# Shaping a nanobody against thioredoxin

The target was thioredoxin from an unclassified Chloroflexota bacterium: MIELTQDNFNKFLSESELPVMVEFGAEWCVPCKRLEPELEKLASQWQNKMVLGHINVDQDADIAAQYMVMGVPTVILIKDGELKERVTGYKSLQSLMDIFGLYLD

The binder began as this nanobody: QVQLQESGGGSVQPGGSLTLSCAASGYTFGILATGWFRQAPGKENEGVAAITSDGRTITYADSVKGRFTISRDNAKDTVYLRMNSLKPEDTAIYYCASVKRIPVTGRLEFYWGQGTQVTVSS

Predicted structure:
């Protein structure tokens, strides 16, 4: 997962030709630690179809507020500069594939 | 620091209506948004609806669009979820959640209520 911050987030989105999936998490978030391995499996299966980034909400609260993050973990998908999908809480690999697969070519 | 209390849950027949309330108490300054999540038995938690504190942005899950309406009464620090045309699939524990920005540190804090049961069955 690519670490995203206020300093690189907007540039990263503008330069990516692939859909960008972003996980909002925190070091104190136990469900985040369960979700992150599932996201890594997803990124491996969807290699070259999307990019996976991570935002720490304690370090980059402005970005989390901009996307109305109301809990961690939260996963969003951005395609063509637009927010296409959002989920909050732990999701299994199959659930992630079912939800986000609709937005991949 | 912030307590969220849900109310208004209960049992209703298919096609019925319920209105849930989420009352915030404690130090509520800095709340940016409040929303509803639900968890059915054996299923994962899902977002239902959310509204910003200024009321300008409202979101709904596709499964509830056209049937549910979220609203807020800032004078009472209360957010409502009006649920019409209820289906058995809407059966779940409904949780209220808020995100607050702490002015001194700029960090976000997340608050969740205890949940209220909604049951839709004949």
């Amino acid at each position: 997962m690519i670490e995203l911050t206020q300093d690189n987030f907007n540039k990263f989105l503008s330069e990516s030709e692939l859909p960008v999936m972003v996980e909002f998490g925190a070091e104190w978030c136990v469900p985040c630690k369960r979700l992150e391995p599932e996201l890594e499996k997803l990124a491996s299966q969807w290699q070259n179809k999307m990019v996976l980034g991570h935002i720490n909400v304690d370090q980059d609260a402005d970005i989390a507020a901009q996307y109305m993050v109301m809990g961690v973990p939260t996963v969003i998908l951005i395609k063509d500069g637009e927010l296409k999908e959002r989920v909050t809480g732990y999701k299994s690999l199959q659930s992630l594939m079912d939800i986000f697969g609709l937005y991949l070519d | 620091q912030v307590q969220l209390q849900e109310s208004g849950g209960g049992s209703v027949q298919p096609g019925g209506s319920l209105t849930l309330s989420c009352a915030a108490s404690g130090y509520t300054f800095g709340i940016l948004a409040t929303g509803w999540f639900r968890q059915a038995p054996g299923k994962e938690n899902e977002g239902v609806a959310a509204i910003t504190s200024d009321g300008r942005t409202i979101t709904y899950a596709d499964s509830v669009k056209g049937r549910f309406t979220i609203s807020r009464d800032n004078a009472k620090d209360t957010v409502y979820l009006r649920m019409n045309s209820l289906k058995p699939e809407d059966t779940a524990i409904y949780y209220c959640a808020s995100v607050k920005r702490i002015p001194v540190t700029g960090r976000l804090e997340f608050y969740w209520g205890q949940g209220t049961q909604v049951t839709v069955s004949s």

The site comprised a helical stretch of the target, from Ala61 to Gln66, and the loops around it, including a largely nonpolar run from Met68 to Val72. At the start, the nanobody's CDR3 lay against target Asp58, Ala61 and Val69 through Val72, its CDR2 met Met68, and its framework touched Met70. Binder Glu44, Arg101 and Arg107 formed salt bridges with target Lys91, Asp62 and Asp58, respectively. Numbering runs sequentially along each chain, with no antibody scheme.

Each variant was built on the best design so far, the incumbent, and compared with it. All structures and changes in binding came from computation, and none from measurement.

## Variant 1

Our model suggested that Phe29→Asp with Val99→Gln greatly enhanced recognition of the target. Position 29, in CDR1, had no lasting contact before or after. In CDR3, valine had touched only target Met70, whereas the longer glutamine also reached Ala65 and hydrogen-bonded to the Val69 backbone. Binder Leu108 gained a backbone hydrogen bond to target Asp58, and binder Trp112 settled against Met70. This variant alone could not divide the credit, and both edits passed into the new incumbent.

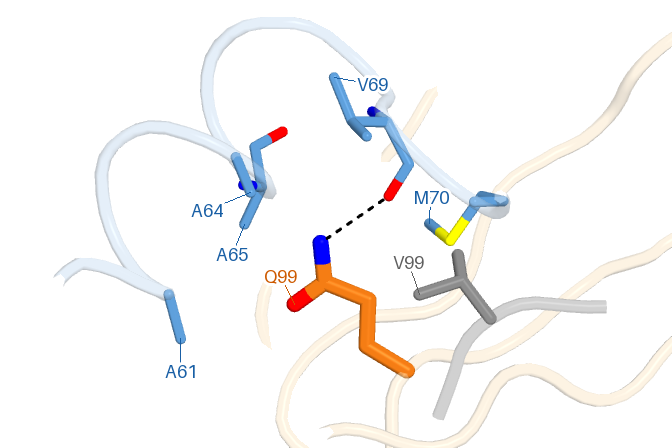
Val99→Gln is shown near target Ala65, Val69 and Met70, with the old side chain gray, the new one orange and target residues blue. Throughout, dashed lines are the polar contacts of just the one model drawn; some don't hold up in repeat predictions, and the text doesn't count them.

## Variant 2

Applied to the incumbent, Ala33→Leu with Phe110→Ile was predicted to disfavor binding strongly. In CDR1, leucine pressed on target Ala65 and Met70, which alanine had only grazed. In CDR3, phenylalanine had covered target Met70, Gly71 and Val72, but isoleucine kept only Met70. Other contacts shifted both ways. Losing a flat ring over this loop was a plausible cause, though neither edit was isolated, and neither was kept.

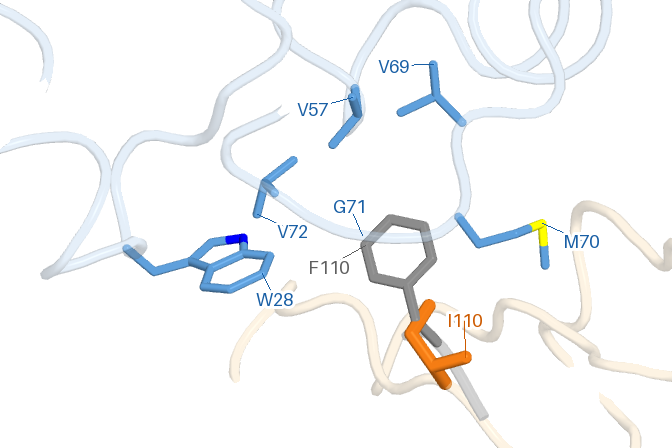
Phe110→Ile is shown with target Trp28, Met70, Gly71 and Val72.

## Variant 3

The predicted interaction between the target and the Arg107→Ala variant suffered badly. This CDR3 arginine had rested on target Trp28, while alanine merely brushed Asp58. Farther off, binder Thr57 and Thr59 lost contacts with target Gln66, and binder Phe37 left Met68. A methyl group was probably too short to reach the tryptophan and steady the pose, so arginine stayed.

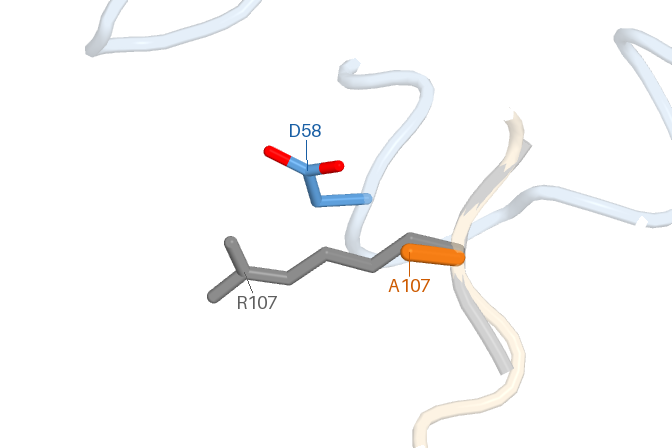
Arg107→Ala is shown by target Asp58, with the old binder laid onto the new pose.

## Variant 4

For Thr57→His, the computed call was worse. Threonine in CDR2 had leaned on target Gln66, and histidine found no stable partner. The bulkier imidazole may not have fitted where a small branched side chain did. The incumbent stood.

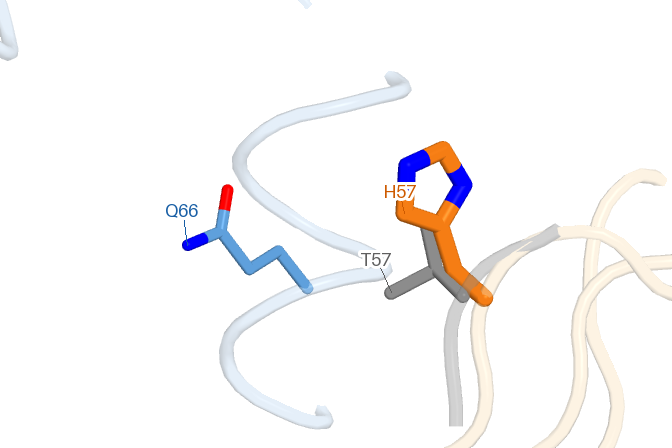
Thr57→His is shown beside target Gln66.

## Variant 5

Gly106→Lys with Phe110→Leu, our model suggested, severely hindered recognition. In the incumbent's CDR3, glycine had skimmed target Asp58 and phenylalanine had spanned Met70 through Val72. The variant could not be placed reliably on the target, leaving no new contacts to read. Losing either glycine's flexibility or the aromatic ring could have been responsible, and both edits were dropped.

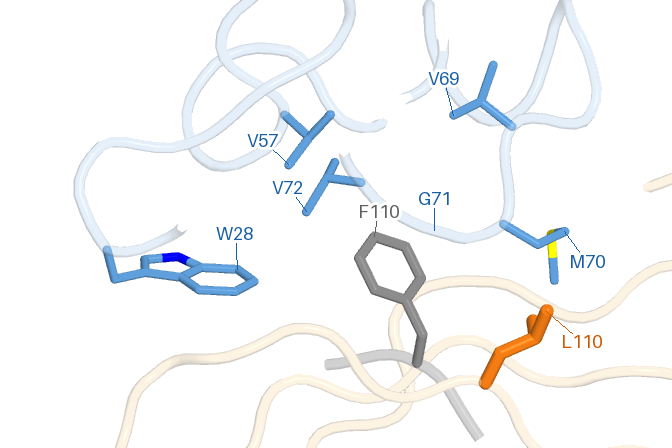
Phe110→Leu is shown with target Trp28, Val57 and Val69 through Val72.

## Variant 6

On the same incumbent, Thr59→Lys with Phe110→Tyr was expected to disfavor binding heavily. The CDR2 threonine had hydrogen-bonded to the backbone of target Gln66 and touched Met68. No trustworthy pose emerged afterward. Lysine may have broken that short-range bond, or tyrosine's hydroxyl may have suited the nonpolar loop poorly, but the pair could not tell us which. Neither was adopted.

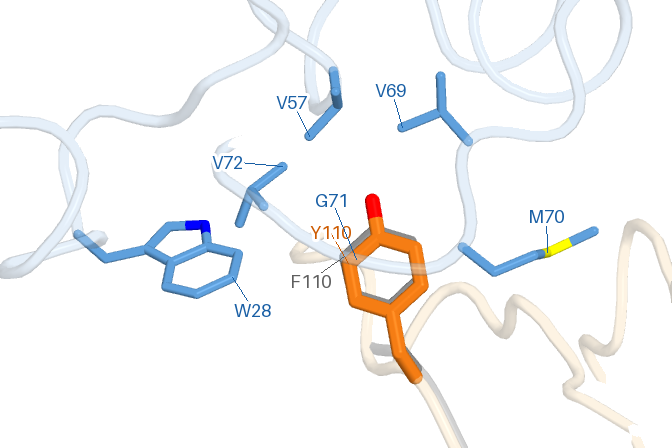
Phe110→Tyr is shown near target Met70, Gly71 and Val72.

## Variant 7

With Leu32→Ile and Ala33→Pro, the modelled interaction suffered greatly. These CDR1 positions lost their faint contacts, the first with target Ala61 and the second with Ala65 and Met70. Binder Phe110 also slipped off target Val72, and binder Trp112 lost its hydrogen bond to the Met70 backbone. Proline and isoleucine both restrict the backbone, so a distortion may have spread beyond CDR1. Both were discarded.

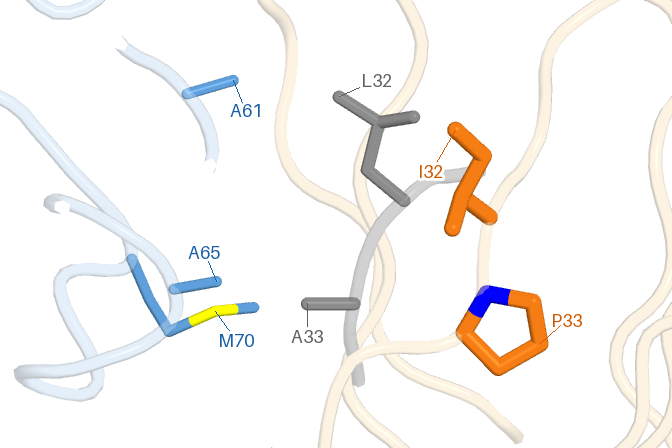
Leu32→Ile and Ala33→Pro are shown with target Ala61, Ala65 and Met70.

## Variant 8

Arg107→Gly drew a computed call of far worse. As with alanine, the contact with target Trp28 gave way to a glancing one with Asp58, and the same contacts with Gln66 and Met68 disappeared. Two new polar links, including a salt bridge from binder Arg101 to target Asp62, did not compensate. This strengthened the inference that position 107 needed a substantial side chain, and arginine remained.

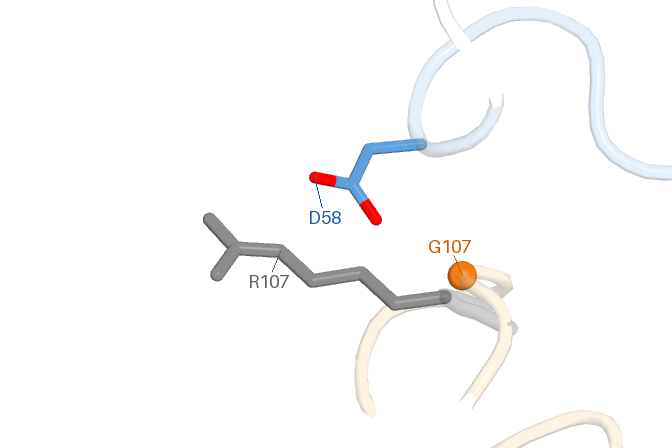
Arg107→Gly is shown by target Asp58, with the old binder superimposed on the new pose.

## Variant 9

Our model indicated that Ala33→Val with Leu108→Asn hindered recognition. Valine made fuller contact, with target Ala61, Ala65 and Met70. In CDR3, asparagine traded leucine's nonpolar contacts with target Val57 and Ala61 for a hydrogen bond to the Val57 backbone and packing against Asp58. Binder Gln99 also lost its hold on target Ala65 and Val69. The new contacts apparently were worth less than the old, and the pair was set aside.

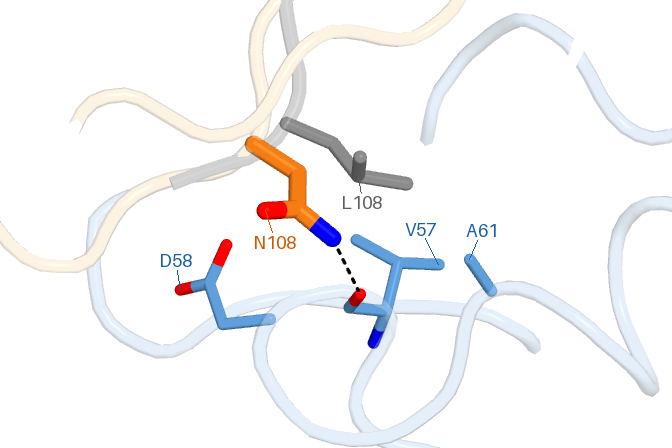
Leu108→Asn is shown with target Val57, Asp58 and Ala61.

## Variant 10

Applied to the incumbent, the reversion Gln99→Val strongly disfavored predicted binding. Valine retained target Met70 but lost Ala65 and the hydrogen bond to Val69, and the backbone bond from binder Leu108 to target Asp58 went too. Because binder Asp29 was still present, this isolated position 99 as the likely source of the first variant's gain. Glutamine was retained.

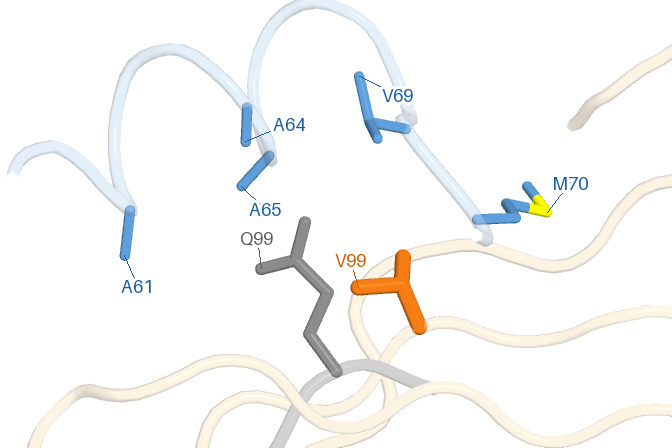
Gln99→Val is shown near target Ala65, Val69 and Met70.

## Variant 11

The computed interaction with the variant carrying Gly106→Val and Phe110→Leu suffered severely. No dependable pose showed what became of the contacts with target Asp58 and Met70 through Val72. Leucine at 110 had now fared badly beside two different replacements for Gly106, hinting that nonpolar character could not stand in for the ring, though both variants also lacked the glycine. The incumbent was unchanged.

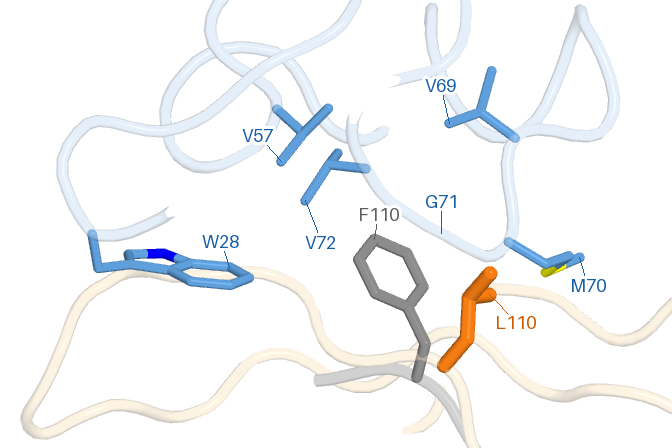
Phe110→Leu is shown by target Met70 through Val72, with the variant laid onto the earlier design's pose.

## Variant 12

For Thr52→Gln, the predicted call was essentially no difference. This CDR2 threonine had hardly reached target Ala65, and glutamine lay properly against it, but binder Thr57 came away from target Gln66. The gain and the loss may have cancelled, and threonine stayed.

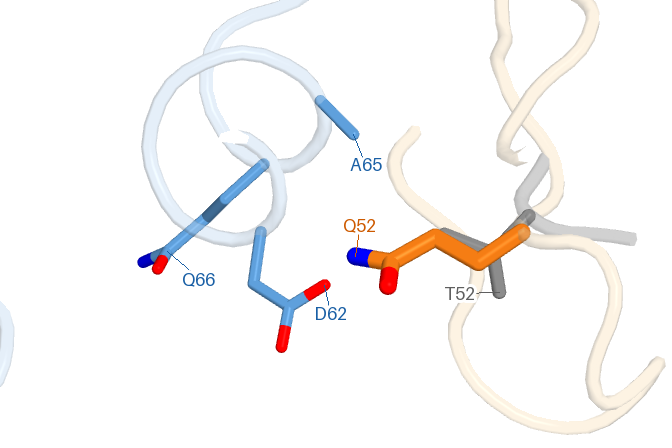
Thr52→Gln is shown with target Asp62, Ala65 and Gln66.

## Variant 13

Our model suggested that Leu108→Ile with Phe110→Gly greatly hindered recognition. Leucine had covered target Val57 and Ala61, and phenylalanine Met70 through Val72. With one reshaped and the other stripped of its side chain, the binder found no convincing placement. Disturbing two nonpolar CDR3 contacts at once was probably too much, and neither edit survived.

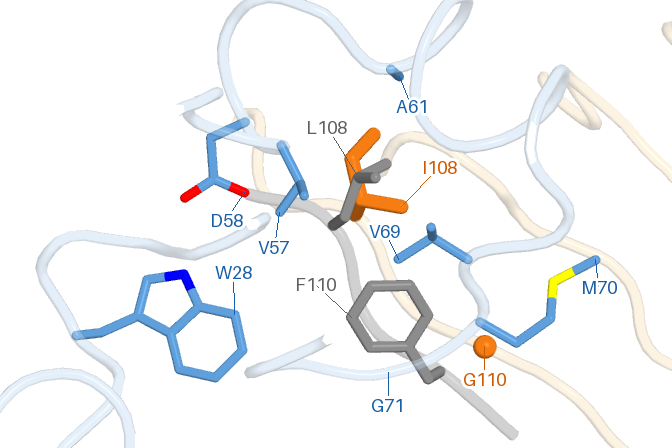
Leu108→Ile and Phe110→Gly are shown with target Val57, Ala61, Met70 and Gly71.

## Variant 14

Added to the incumbent, Gly106→Val with Leu108→Met was predicted to disfavor binding. Valine only grazed target Asp58, as glycine had, and methionine preserved leucine's contacts with target Val57, Ala61 and Asp58. Only the touch of binder Thr57 on target Gln66 was lost, so the contacts explained little. Both edits were left behind.

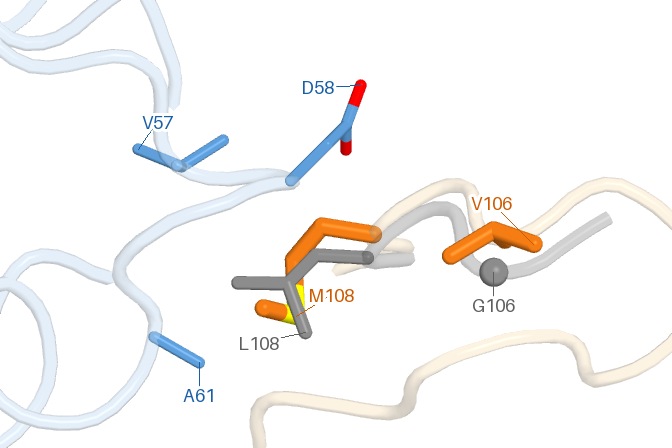
Gly106→Val and Leu108→Met are shown near target Val57, Asp58 and Ala61.

## Variant 15

The modelled interaction between the target and the Arg107→Val variant suffered. Valine kept the contact with target Trp28 and added one with Asp58, which may be why it cost less than alanine or glycine. The contacts did not explain the remaining deficit, although arginine's length or positive charge might suit a spot between an aromatic ring and an acid. Arginine again stayed.

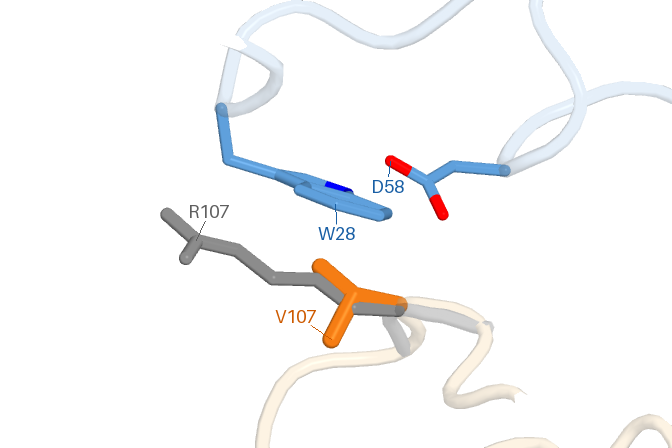
Arg107→Val is shown with target Trp28 and Asp58.

## Variant 16

Gln99→Phe received a computed call of better. The ring gave up glutamine's hydrogen bond to target Val69, but kept Ala65 and Met70 and extended to Ala61 and Ala64. Binder Phe110 also gained contact with target Trp28. Alanines leave a shallow, nonpolar face on a helix, and the progression from valine through glutamine to phenylalanine suggested that covering this face mattered more than the hydrogen bond. This variant became the incumbent.

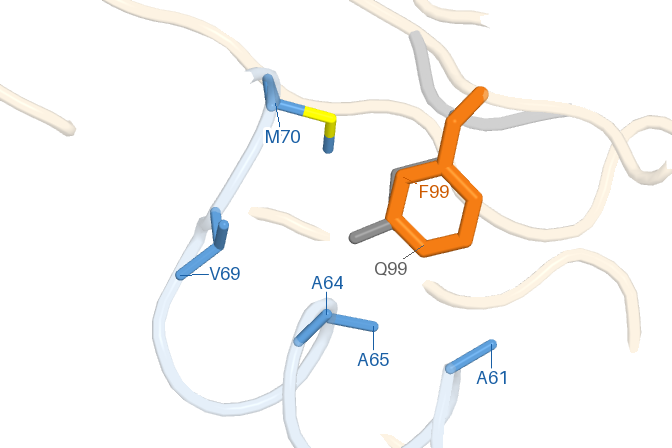
Gln99→Phe is shown with target Ala61, Ala64, Ala65, Val69 and Met70.

## Variant 17

In our model, Arg101→Asn with Leu108→Glu sharply hindered recognition. The CDR3 arginine had hydrogen-bonded to the backbone of target Asp58, while leucine lay on Val57 and Ala61. The variant had no reliable pose. Placing a carboxylate on a nonpolar patch beside an aspartate, while removing a nearby positive charge, was a plausible cause. Neither edit was carried forward.

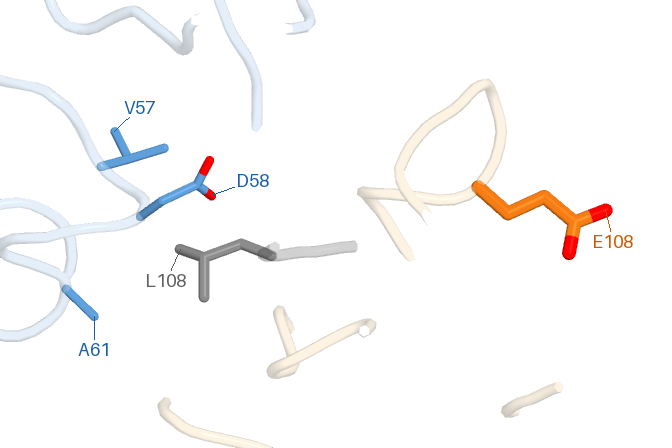
Leu108→Glu is shown by target Val57, Asp58 and Ala61, with the variant overlaid on the earlier design's pose.

## Variant 18

Applied to the incumbent, Leu32→Lys was expected to disfavor binding. Both side chains at this CDR1 position only skimmed target Ala61. Binder Glu44 gained a salt bridge with target Lys91, while binder Thr59 lost its packing against target Gln66. These small shifts offered no clear explanation, and leucine was kept.

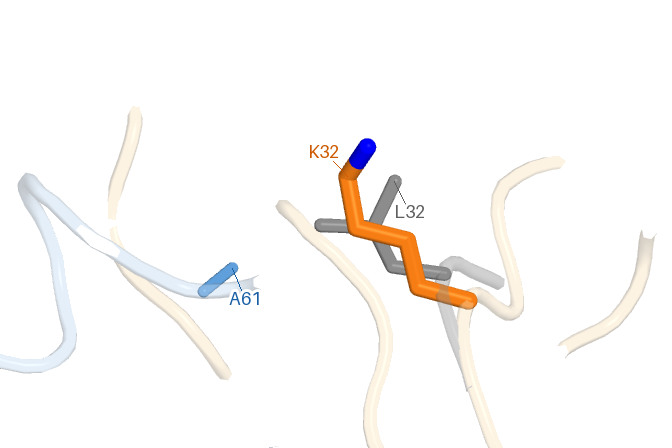
Leu32→Lys is shown beside target Ala61.

## Variant 19

The predicted interaction between the target and the Leu108→Ile variant suffered greatly. Isoleucine still touched target Val57 and Ala61 and kept the backbone bond to Asp58, so the local contacts did not explain it. Elsewhere, binder Glu44 paired with target Lys91, but binder Thr57 and Thr59 stopped resting on target Gln66. Branching next to the backbone may have shifted the binder's seating. The edit was rejected.

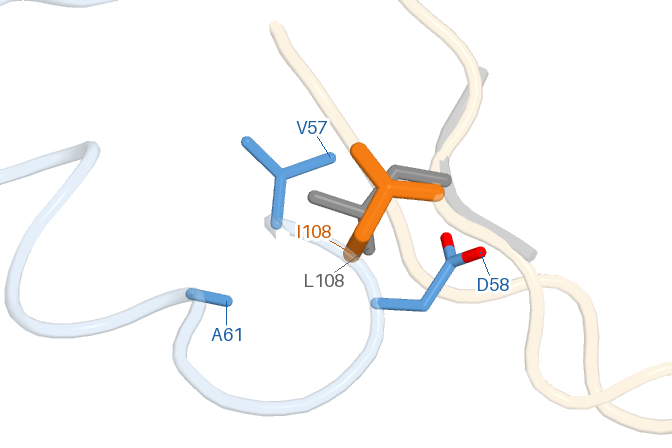
Leu108→Ile is shown with target Val57, Asp58 and Ala61.

## What this target wanted

The best design was variant 16, which differed from the start by Phe29→Asp and Val99→Phe and was predicted to bind far better: QVQLQESGGGSVQPGGSLTLSCAASGYTDGILATGWFRQAPGKENEGVAAITSDGRTITYADSVKGRFTISRDNAKDTVYLRMNSLKPEDTAIYYCASFKRIPVTGRLEFYWGQGTQVTVSS

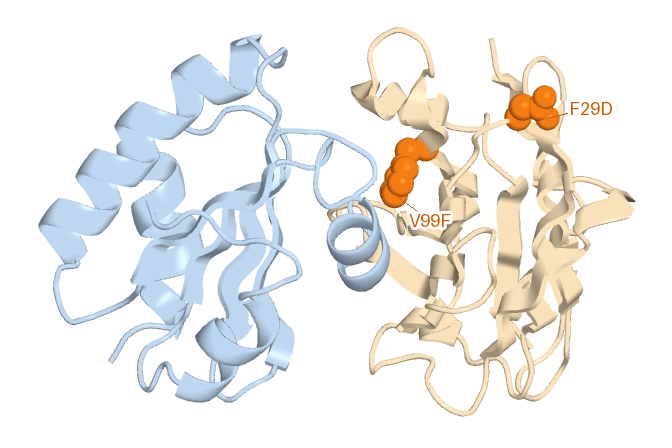
The whole final complex is shown with the target pale blue, the binder pale orange and the side chains that differ from the start as orange spheres.

The predictions favored a CDR3 that spread large side chains over a mostly nonpolar surface. At binder position 99, they preferred an aromatic ring reaching the target's helical alanines and Met70. At 107, they preferred arginine against target Trp28 and Asp58, and at 108, leucine on target Val57 and Ala61, where even its isomer fell far short. Phenylalanine at 110 joined target Trp28 to the loop from Met70 to Val72, and every variant replacing it fared far worse, although each carried a second edit.

Around that core, binder Phe37, Ala50, Ala97 and Trp112 lay against the target's Met68 or Met70, and binder Arg101 bonded to the backbone of target Asp58. The binder's small threonines at 57 and 59 held target Gln66. Binder Asp29 made no lasting contact and had no demonstrated benefit of its own.

The predictions argued against short side chains at 99 and 107, isoleucine at 108, histidine at 57 and lysine at 32. Less certainly, because the edits were paired, they also argued against polar residues at 108 and against replacing Ala33 or Gly106. Extra hydrogen bonds and salt bridges were no guarantee of improvement, and what the models favored most consistently was a well-shaped fit over the target's nonpolar patches.